Designing a small binder for a dinoflagellate lipid-recognition protein

A site built from strands and loops posed a mixed chemical problem: a binder had to cover aromatic rings and prolines while accommodating backbone groups and charged side chains that would otherwise bond with water. The target was an MD-2-related lipid-recognition domain-containing protein from Dinophyceae.

Target sequence: MPGAFGLILWVSALAAHASAHEAVKLSWQDCGLLADEKGIELLDYTHEPDPIVLGEPYVITRRFRSLLDRPIQNLTETFQSYNRTAPATWTPTFAGGPFSRCGREQYQTRCPLQPKEEFACHEHHPATHVTGAGTHRAVEHYFADGTFVGCAVVVYQYTAPDPILTLL

Starting binder, 70 residues: MDEEIEKIIKKAEKMNAEELEKFLKENYPDLVKGALKNITPKDFPTKEGYKGFLIKSLYYYLWYKKQDKQ

This is the structural model for those sequences.
């Protein structure tokens, strides 16, 4: 163990090390819909990797459970994406959809979705191409055969491909 | 970038924000009624920022729809 000088460096290195290991993890929540208004339940939402690395491939995985008592023939989604440009300011970056989450070659989502069935939707992206590094937010709306059934807010990170933490 | 998508994006880039809104409503109504619903110019500090948002949204829409057909 170093002496008092080494202790000072250790505390500084620990703080920098803690910052390097505290990658902002993806968080998600529903949009505050009442339980009786939902027709689909979001069970999990992940990015791999987390954070997403700009210029590299990534996968979004959503796990759902249908709350409907009938099959869903087609599940579609829209989203709006935002970048945090100030501590309390979200600036829109782009939006997308409606997109089907059924039948894509690169997705392992099958339709029709049976009542009460849990299912996963895997969305493979070859590279990030429409946004920059930093904290982002997506608001996602889900539609069962055109009927709005659910909503999620996701906060996540894009990071640059160089070692972000070698300097912080 | 796909050659056909690139042509559309280059055409859209030559429009101002108002022309681009009309172009999107006329040619991509499901995008406008879907993902662009409730997005307004006042969410953006500048008209240039709003136009950039529309261009990026159109690009992503075209790219995604092309993957659906493959």
């Amino acid at each position: 163990m170093p002496g008092a000088f080494g202790l000072i460096l250790w505390v500084s290195a620990l703080a920098a090390h803690a910052s390097a290991h505290e990658a902002v993890k993806l968080s998600w929540q529903d949009c505050g819909l009442l339980a009786d208004e939902k027709g689909i339940e979001l069970l999990d939402y992940t990015h791999e990797p987390d954070p997403i690395v700009l210029g590299e491939p990534y996968v979004i995985t959503r796990r759902f459970r249908s709350l409907l008592d009938r099959p869903i023939q087609n599940l579609t989604e829209t989203f709006q994406s935002y970048n945090r440009t100030a501590p309390a300011t979200w600036t829109p970056t782009f939006a997308g959809g409606p997109f089907s989450r059924c039948g894509r070659e690169q997705y392992q989502t099958r339709c029709p979705l049976q009542p009460k069935e849990e299912f996963a939707c895997h969305e493979h992206h070859p590279a990030t191409h429409v946004t920059g590094a930093g904290t982002h937010r997506a608001v996602e709306h889900y539609f069962a055969d055109g009927t709005f059934v659910g909503c999620a807010v996701v906060v996540y990170q894009y990071t640059a491909p160089d070692p972000i933490l070698t300097l912080l | 970038m796909d050659e056909e998508i690139e042509k559309i994006i280059k055409k859209a880039e030559k429009m101002n924000a108002e022309e681009l809104e009309k172009f999107l409503k006329e040619n991509y109504p499901d995008l406008v009624k879907g993902a662009l619903k409730n997005i307004t110019p006042k969410d953006f500090p500048t008209k240039e920022g709003y136009k950039g948002f529309l261009i990026k949204s159109l690009y992503y829409y075209l790219w995604y729809k092309k993957q659906d057909k493959q």

All structures and outcomes here were computed, and none was measured. In each round a script mutated the running best, initially the starting binder, and only improvements were carried forward.

Round 1 put serine in place of Asp30 and aspartate in place of Ala35, and predicted binding fell sharply. In binder helix 3, Asp30 had touched target Pro98, while Ala35 lay against target Ala95, Gly96 and Gly97. The variant had no reliable pose. A charge may have fitted poorly into that close approach, though neither mutation was tested alone.

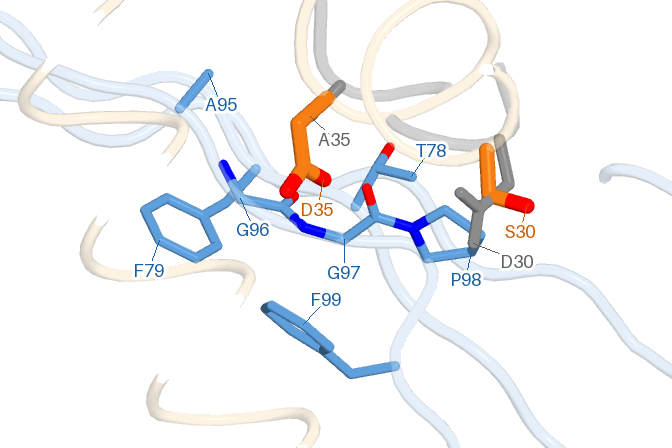
Ser30 and Asp35 overlaid on the earlier pose near target Ala95 to Pro98, with old side chains gray, new ones orange and target residues blue. Throughout, dashed lines are the polar contacts of just the one model drawn; the text counts only contacts that most of the models share.

Round 2, with phenylalanine in place of Tyr61 and leucine in place of Gln67, seemed to hurt modelled binding. These helix 4 residues had only grazed the target, near its Phe99 and Gln106 respectively. Both mutations removed polar groups, but such faint contacts did not explain why the pose became uncertain.

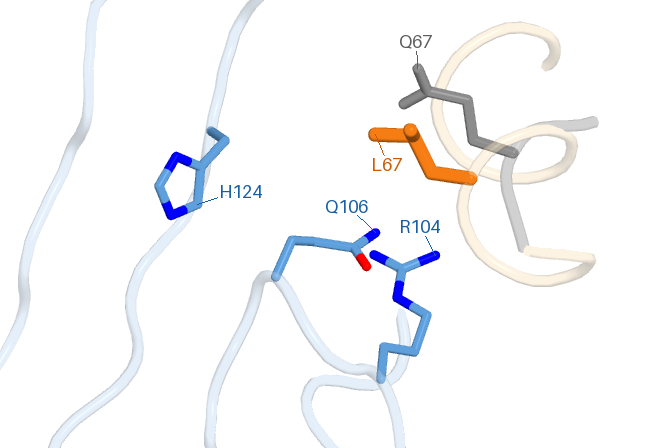
Leucine in place of Gln67, near target Arg104, Gln106 and His124.

In round 3, the model suggested that serine in place of Phe53 greatly hindered recognition. From helix 4, the ring had covered the target strand from Pro92 to Ala95. Small, polar serine probably could not replace that broad nonpolar surface, and no convincing pose emerged.

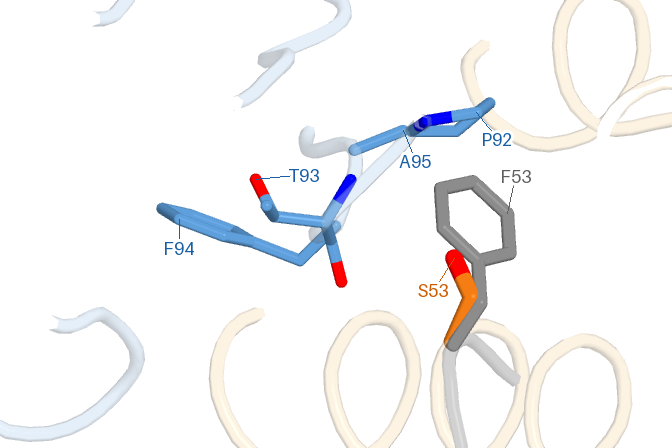
Serine in place of Phe53, overlaid on the earlier pose beside target Pro92 to Ala95.

Round 4 put aspartate in place of both Phe53 and Gln67, leaving predicted binding much weaker. The binder could not be placed with confidence. A carboxylate would presumably be costly to bury where the ring had met the target strand, although the mutation at 67 may have contributed.

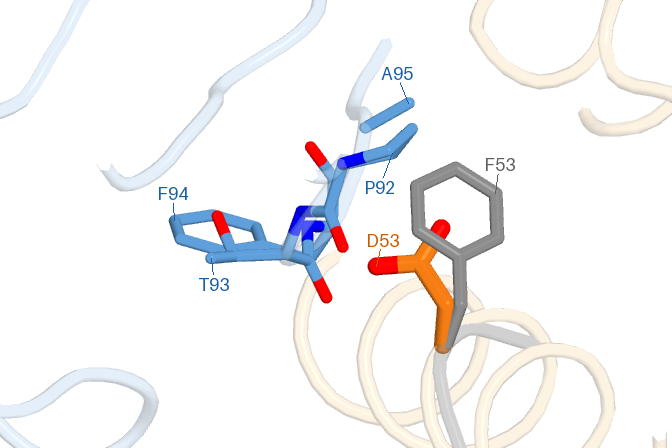
Aspartate in place of Phe53, overlaid on the earlier pose beside target Pro92 to Ala95.

Round 5 tried valine in place of Phe53 and leucine in place of Tyr61, which hurt in the model. The pose was again uncertain. Valine kept position 53 nonpolar but probably lacked the ring's reach across the target strand. The effect of replacing Tyr61, at the fringe of the interface, could not be separated.

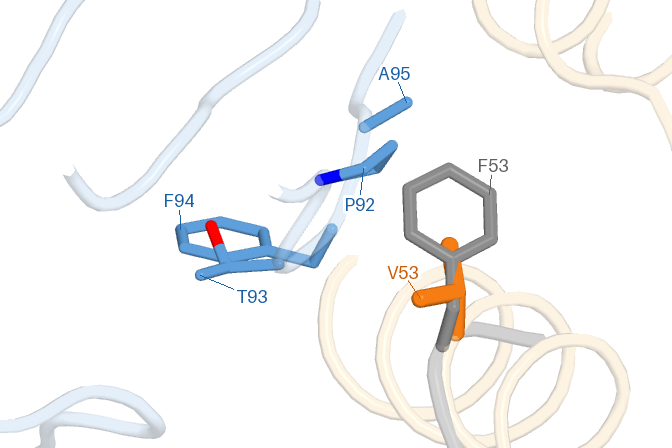
Valine in place of Phe53, beside target Pro92 to Ala95.

In round 6, glutamate in place of Lys65 hindered predicted recognition. This helix 4 lysine had rested on target Phe99 and hydrogen-bonded to the backbone of target Pro98. A glutamate side chain could not donate such a bond, which may explain why no dependable pose was found.

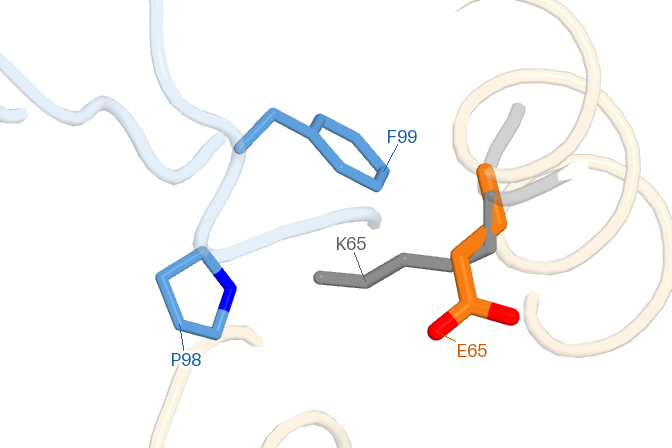
Glutamate in place of Lys65, beside target Pro98 and Phe99.

Round 7 put tyrosine in place of Asp30 and methionine in place of Ala35, and the binder appeared far worse in the model. Its placement was unresolved. As in round 1, the contact with target Pro98 was at stake, and a larger residue at 35 may have crowded target Ala95 to Gly97.

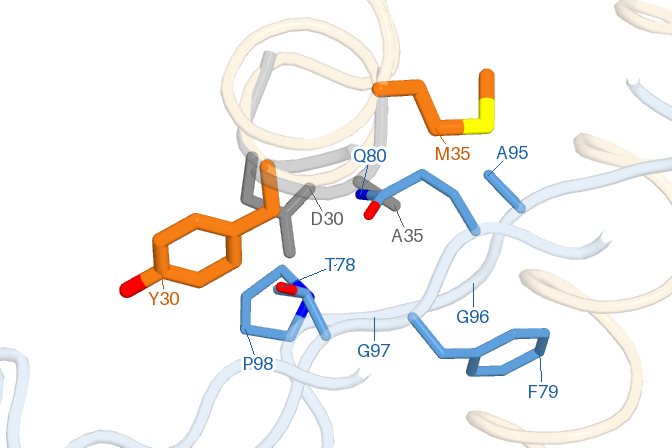
Tyr30 and Met35 overlaid on the earlier pose near target Gln80 and Ala95 to Pro98.

Round 8, with lysine in place of Pro41, seemed to help predicted binding, and this variant became the running best. Neither residue at this loop position held a steady target contact. However, binder Ile39 now met target Gln80 and Pro92, while binder Tyr59 left target Val130. Removing proline's backbone constraint may have let the loop settle closer.

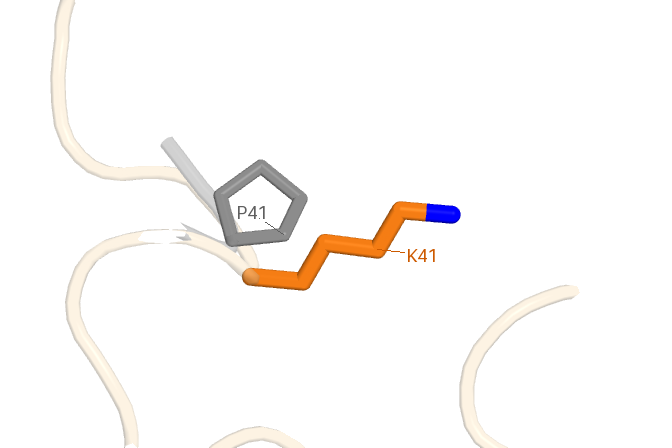
Lysine in place of Pro41, with no target residue near enough to draw.

In round 9, threonine in place of Tyr64 and tryptophan in place of Gln67 strongly hindered modelled recognition. In helix 4 of the running best, Tyr64 had touched target Phe99 and hydrogen-bonded to target Glu123. Threonine kept only the Phe99 contact, probably for lack of reach, and binder Tyr60 also lost its bond to Glu123. Position 67 traded a backbone hydrogen bond with target Arg104 for contact with target Gln106.

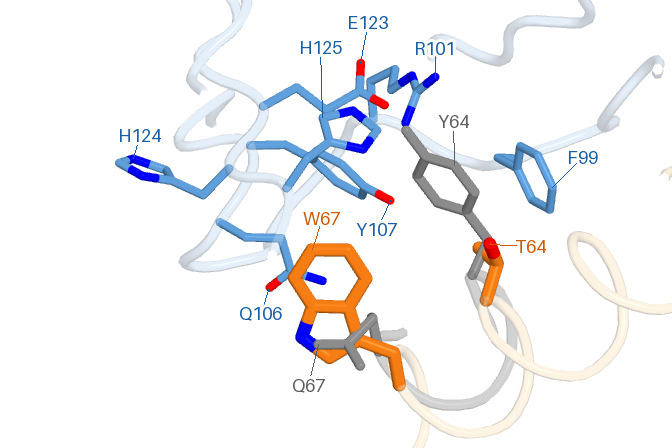
The new Thr64 and Trp67 near target Phe99, Gln106 and Glu123.

Round 10 put asparagine in place of Asp43 and histidine in place of Phe53, leaving computed binding far worse. Both original residues had touched target Pro92, Asp43 from the binder's loop, and the variant had no trustworthy pose. Histidine kept a ring at 53, but perhaps one too small and polar.

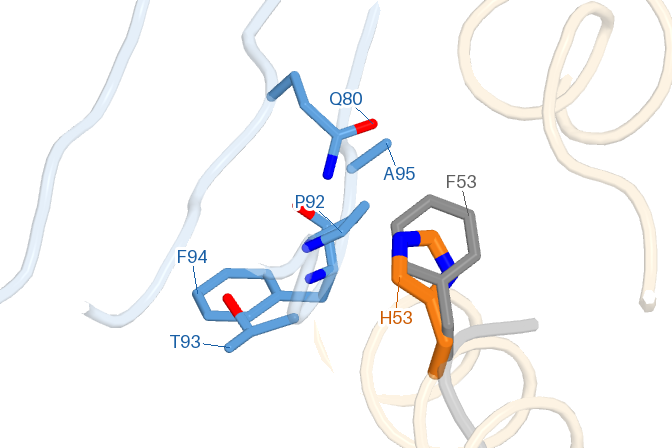
Histidine in place of Phe53, near target Gln80 and Pro92 to Ala95.

Round 11, with histidine in place of Tyr64 and glutamate in place of Asp68, was predicted to hurt. Histidine preserved the contact with target Phe99 and the bond to target Glu123. Further along helix 4, Glu68 reached target Phe99 and Ser100, but the salt bridge from Asp68 to target Arg104 vanished, as did binder Gln67's bond to it. Releasing that arginine may have been the cost.

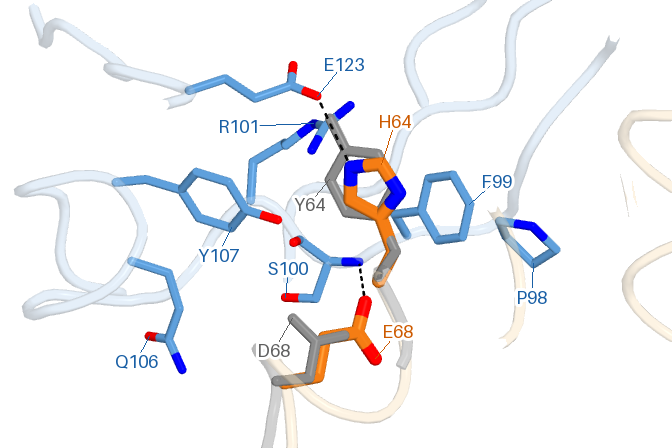
The new His64 and Glu68 near target Phe99, Ser100 and Glu123.

In round 12, the model suggested that alanine in place of Gly34 and phenylalanine in place of Leu36 greatly enhanced recognition, and both joined the running best. These helix 3 positions had scarcely reached the target. Now Ala34 met target Pro98 and Phe36 met target Ala95, while binder Leu31, Lys37 and Ile39 gained target Gly96, Gln80 and Tyr82 respectively. Added nonpolar surface, and perhaps a steadier helix, apparently outweighed contacts lost by binder Tyr60. Neither mutation could be credited alone.

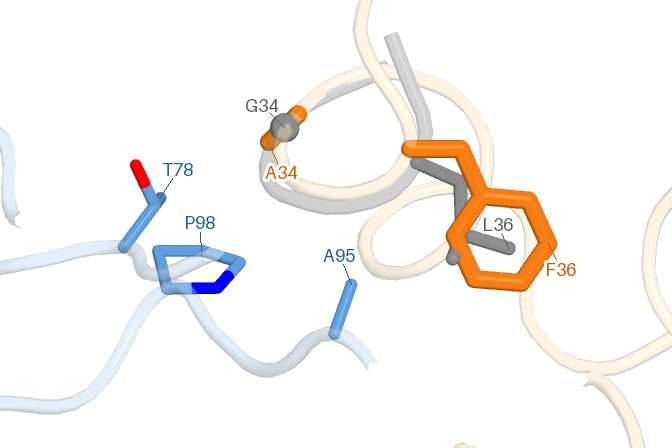
The new Ala34 and Phe36 near target Thr78, Ala95 and Pro98.

Round 13 put glycine in place of Lys56 and phenylalanine in place of Tyr61, and predicted binding dropped steeply. From helix 4, Lys56 had lain against target Phe94 and hydrogen-bonded to target Thr131, while Tyr61 by now rested on target Phe99. Both replacements merely brushed the target, and helix 3 lost contacts with target Gly96 and Pro98.

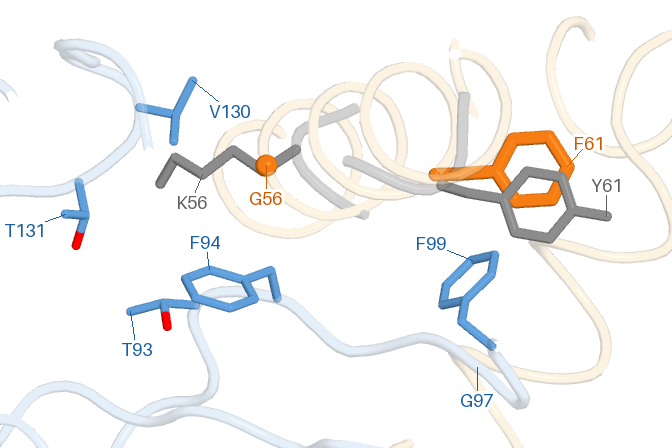
The new Gly56 and Phe61 near target Phe94, Phe99 and Thr131.

Round 14, with alanine in place of Leu31 and glycine in place of Lys56, seemed to hurt badly in the model. The lysine's contacts disappeared, and the shorter Ala31 no longer reached target Gly96. The pose shifted, and binder Ala35 lost its backbone bond to target Gln80. Trimming both helices may have removed too much support.

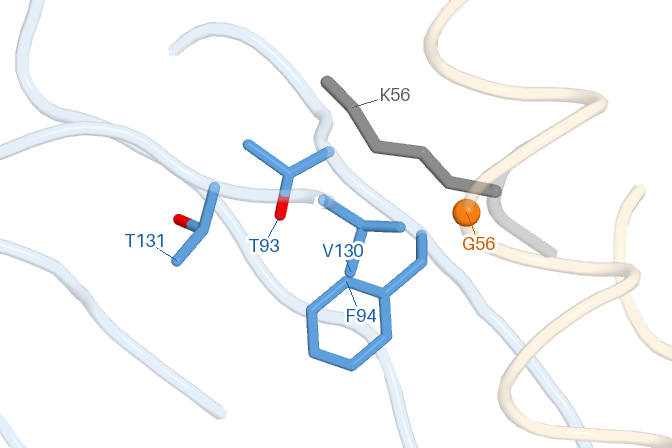
Glycine in place of Lys56, near target Phe94, Val130 and Thr131.

In round 15, aspartate in place of Glu18 and leucine in place of Phe44 hindered computed recognition. Position 18, in helix 2, made no lasting target contact with either residue. In the loop, Phe44 had spanned target Thr91 and Pro92, whereas the smaller leucine kept only Pro92. Helix 3 also lost some contacts.

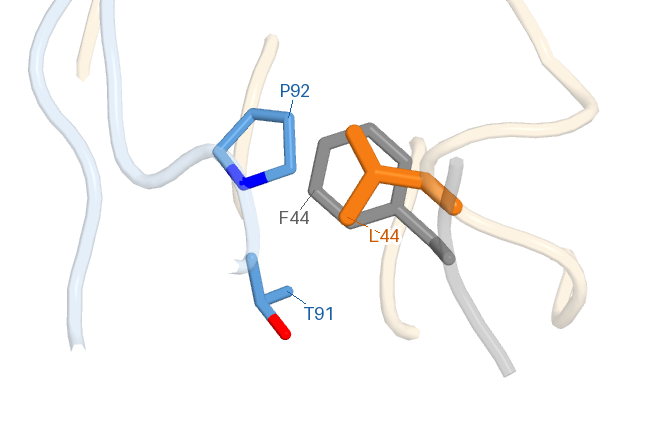
Leucine in place of Phe44, beside target Thr91 and Pro92.

Round 16 tested glycine in place of Lys56 alone, which left predicted binding worse. The position lost its hold on target Phe94 and Thr131, and binder Lys37 and Ile39 slipped from target Gln80 and Tyr82. Gains elsewhere, including a hydrogen bond from binder Tyr60 to target Tyr58, apparently did not compensate.

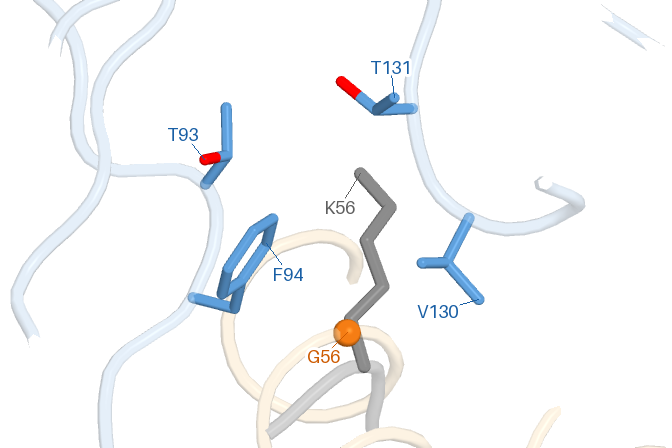
Glycine in place of Lys56, near target Thr93, Phe94, Val130 and Thr131.

Round 17 combined leucine in place of Phe44 with glycine in place of Lys56, which seemed to help modelled binding, and both were kept. Leu44 again held only target Pro92, and Gly56 made little contact. However, binder Ala34 moved from target Pro98 to Gly96, and binder Ser57 and Tyr60 gained target Phe94 and Phe79 respectively, although binder Asp30 and Leu31 lost contacts. Gly56 had hurt alone and Leu44 had fared poorly alongside Asp18, so shrinking both side chains together may have allowed the binder to reseat.

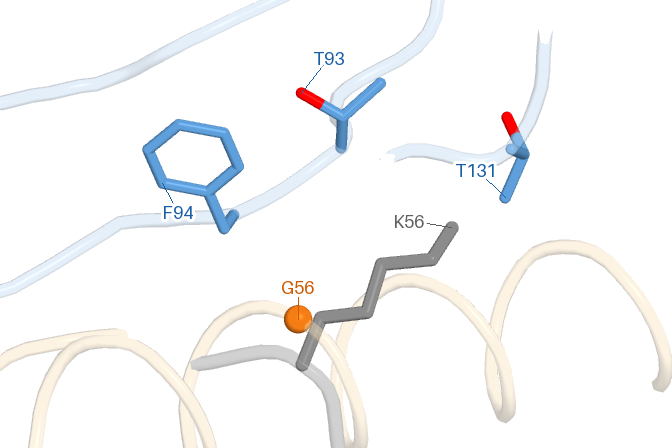
Glycine in place of Lys56, near target Thr93, Phe94 and Thr131.

That variant was the overall best, with predicted binding far better than at the start. It carried Ala34, Phe36, Lys41, Leu44 and Gly56.

Final sequence: MDEEIEKIIKKAEKMNAEELEKFLKENYPDLVKAAFKNITKKDLPTKEGYKGFLIGSLYYYLWYKKQDKQ

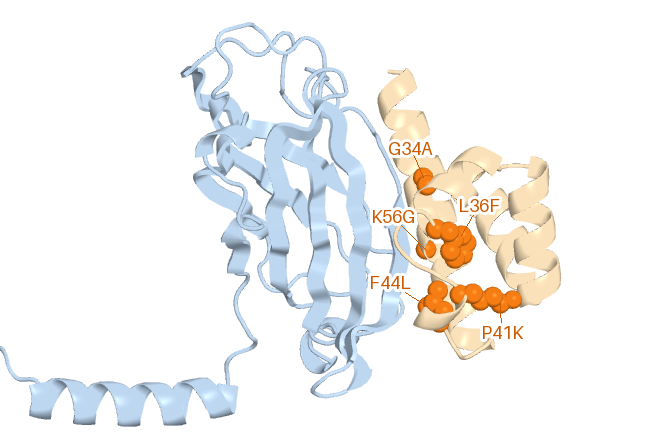
The final complex, with the target pale blue, the binder pale orange and the mutated side chains as orange spheres.

The predictions favored a large nonpolar ring at binder position 53, covering target Pro92 to Ala95, with binder Ser57 bonding to that strand's backbone. Further along helix 4, they favored aromatic residues able to hydrogen-bond: Tyr60 engaged target Tyr58, Phe79 and Phe94, and Tyr64 engaged target Phe99, Arg101 and Glu123. Binder Tyr61 and Lys65 also covered target Phe99, Trp63 met target His125 and Pro126, and nonpolar Ile39 and Leu44 gathered around target Pro92. Lysine was preferred to proline at 41, while Ala34 with Phe36, and Leu44 with Gly56, were favored as pairs. The predictions disfavored variants with smaller or polar residues at 53, glutamate at 65, joint replacement of Asp30 and the small Ala35, or glycine at 56 without leucine at 44.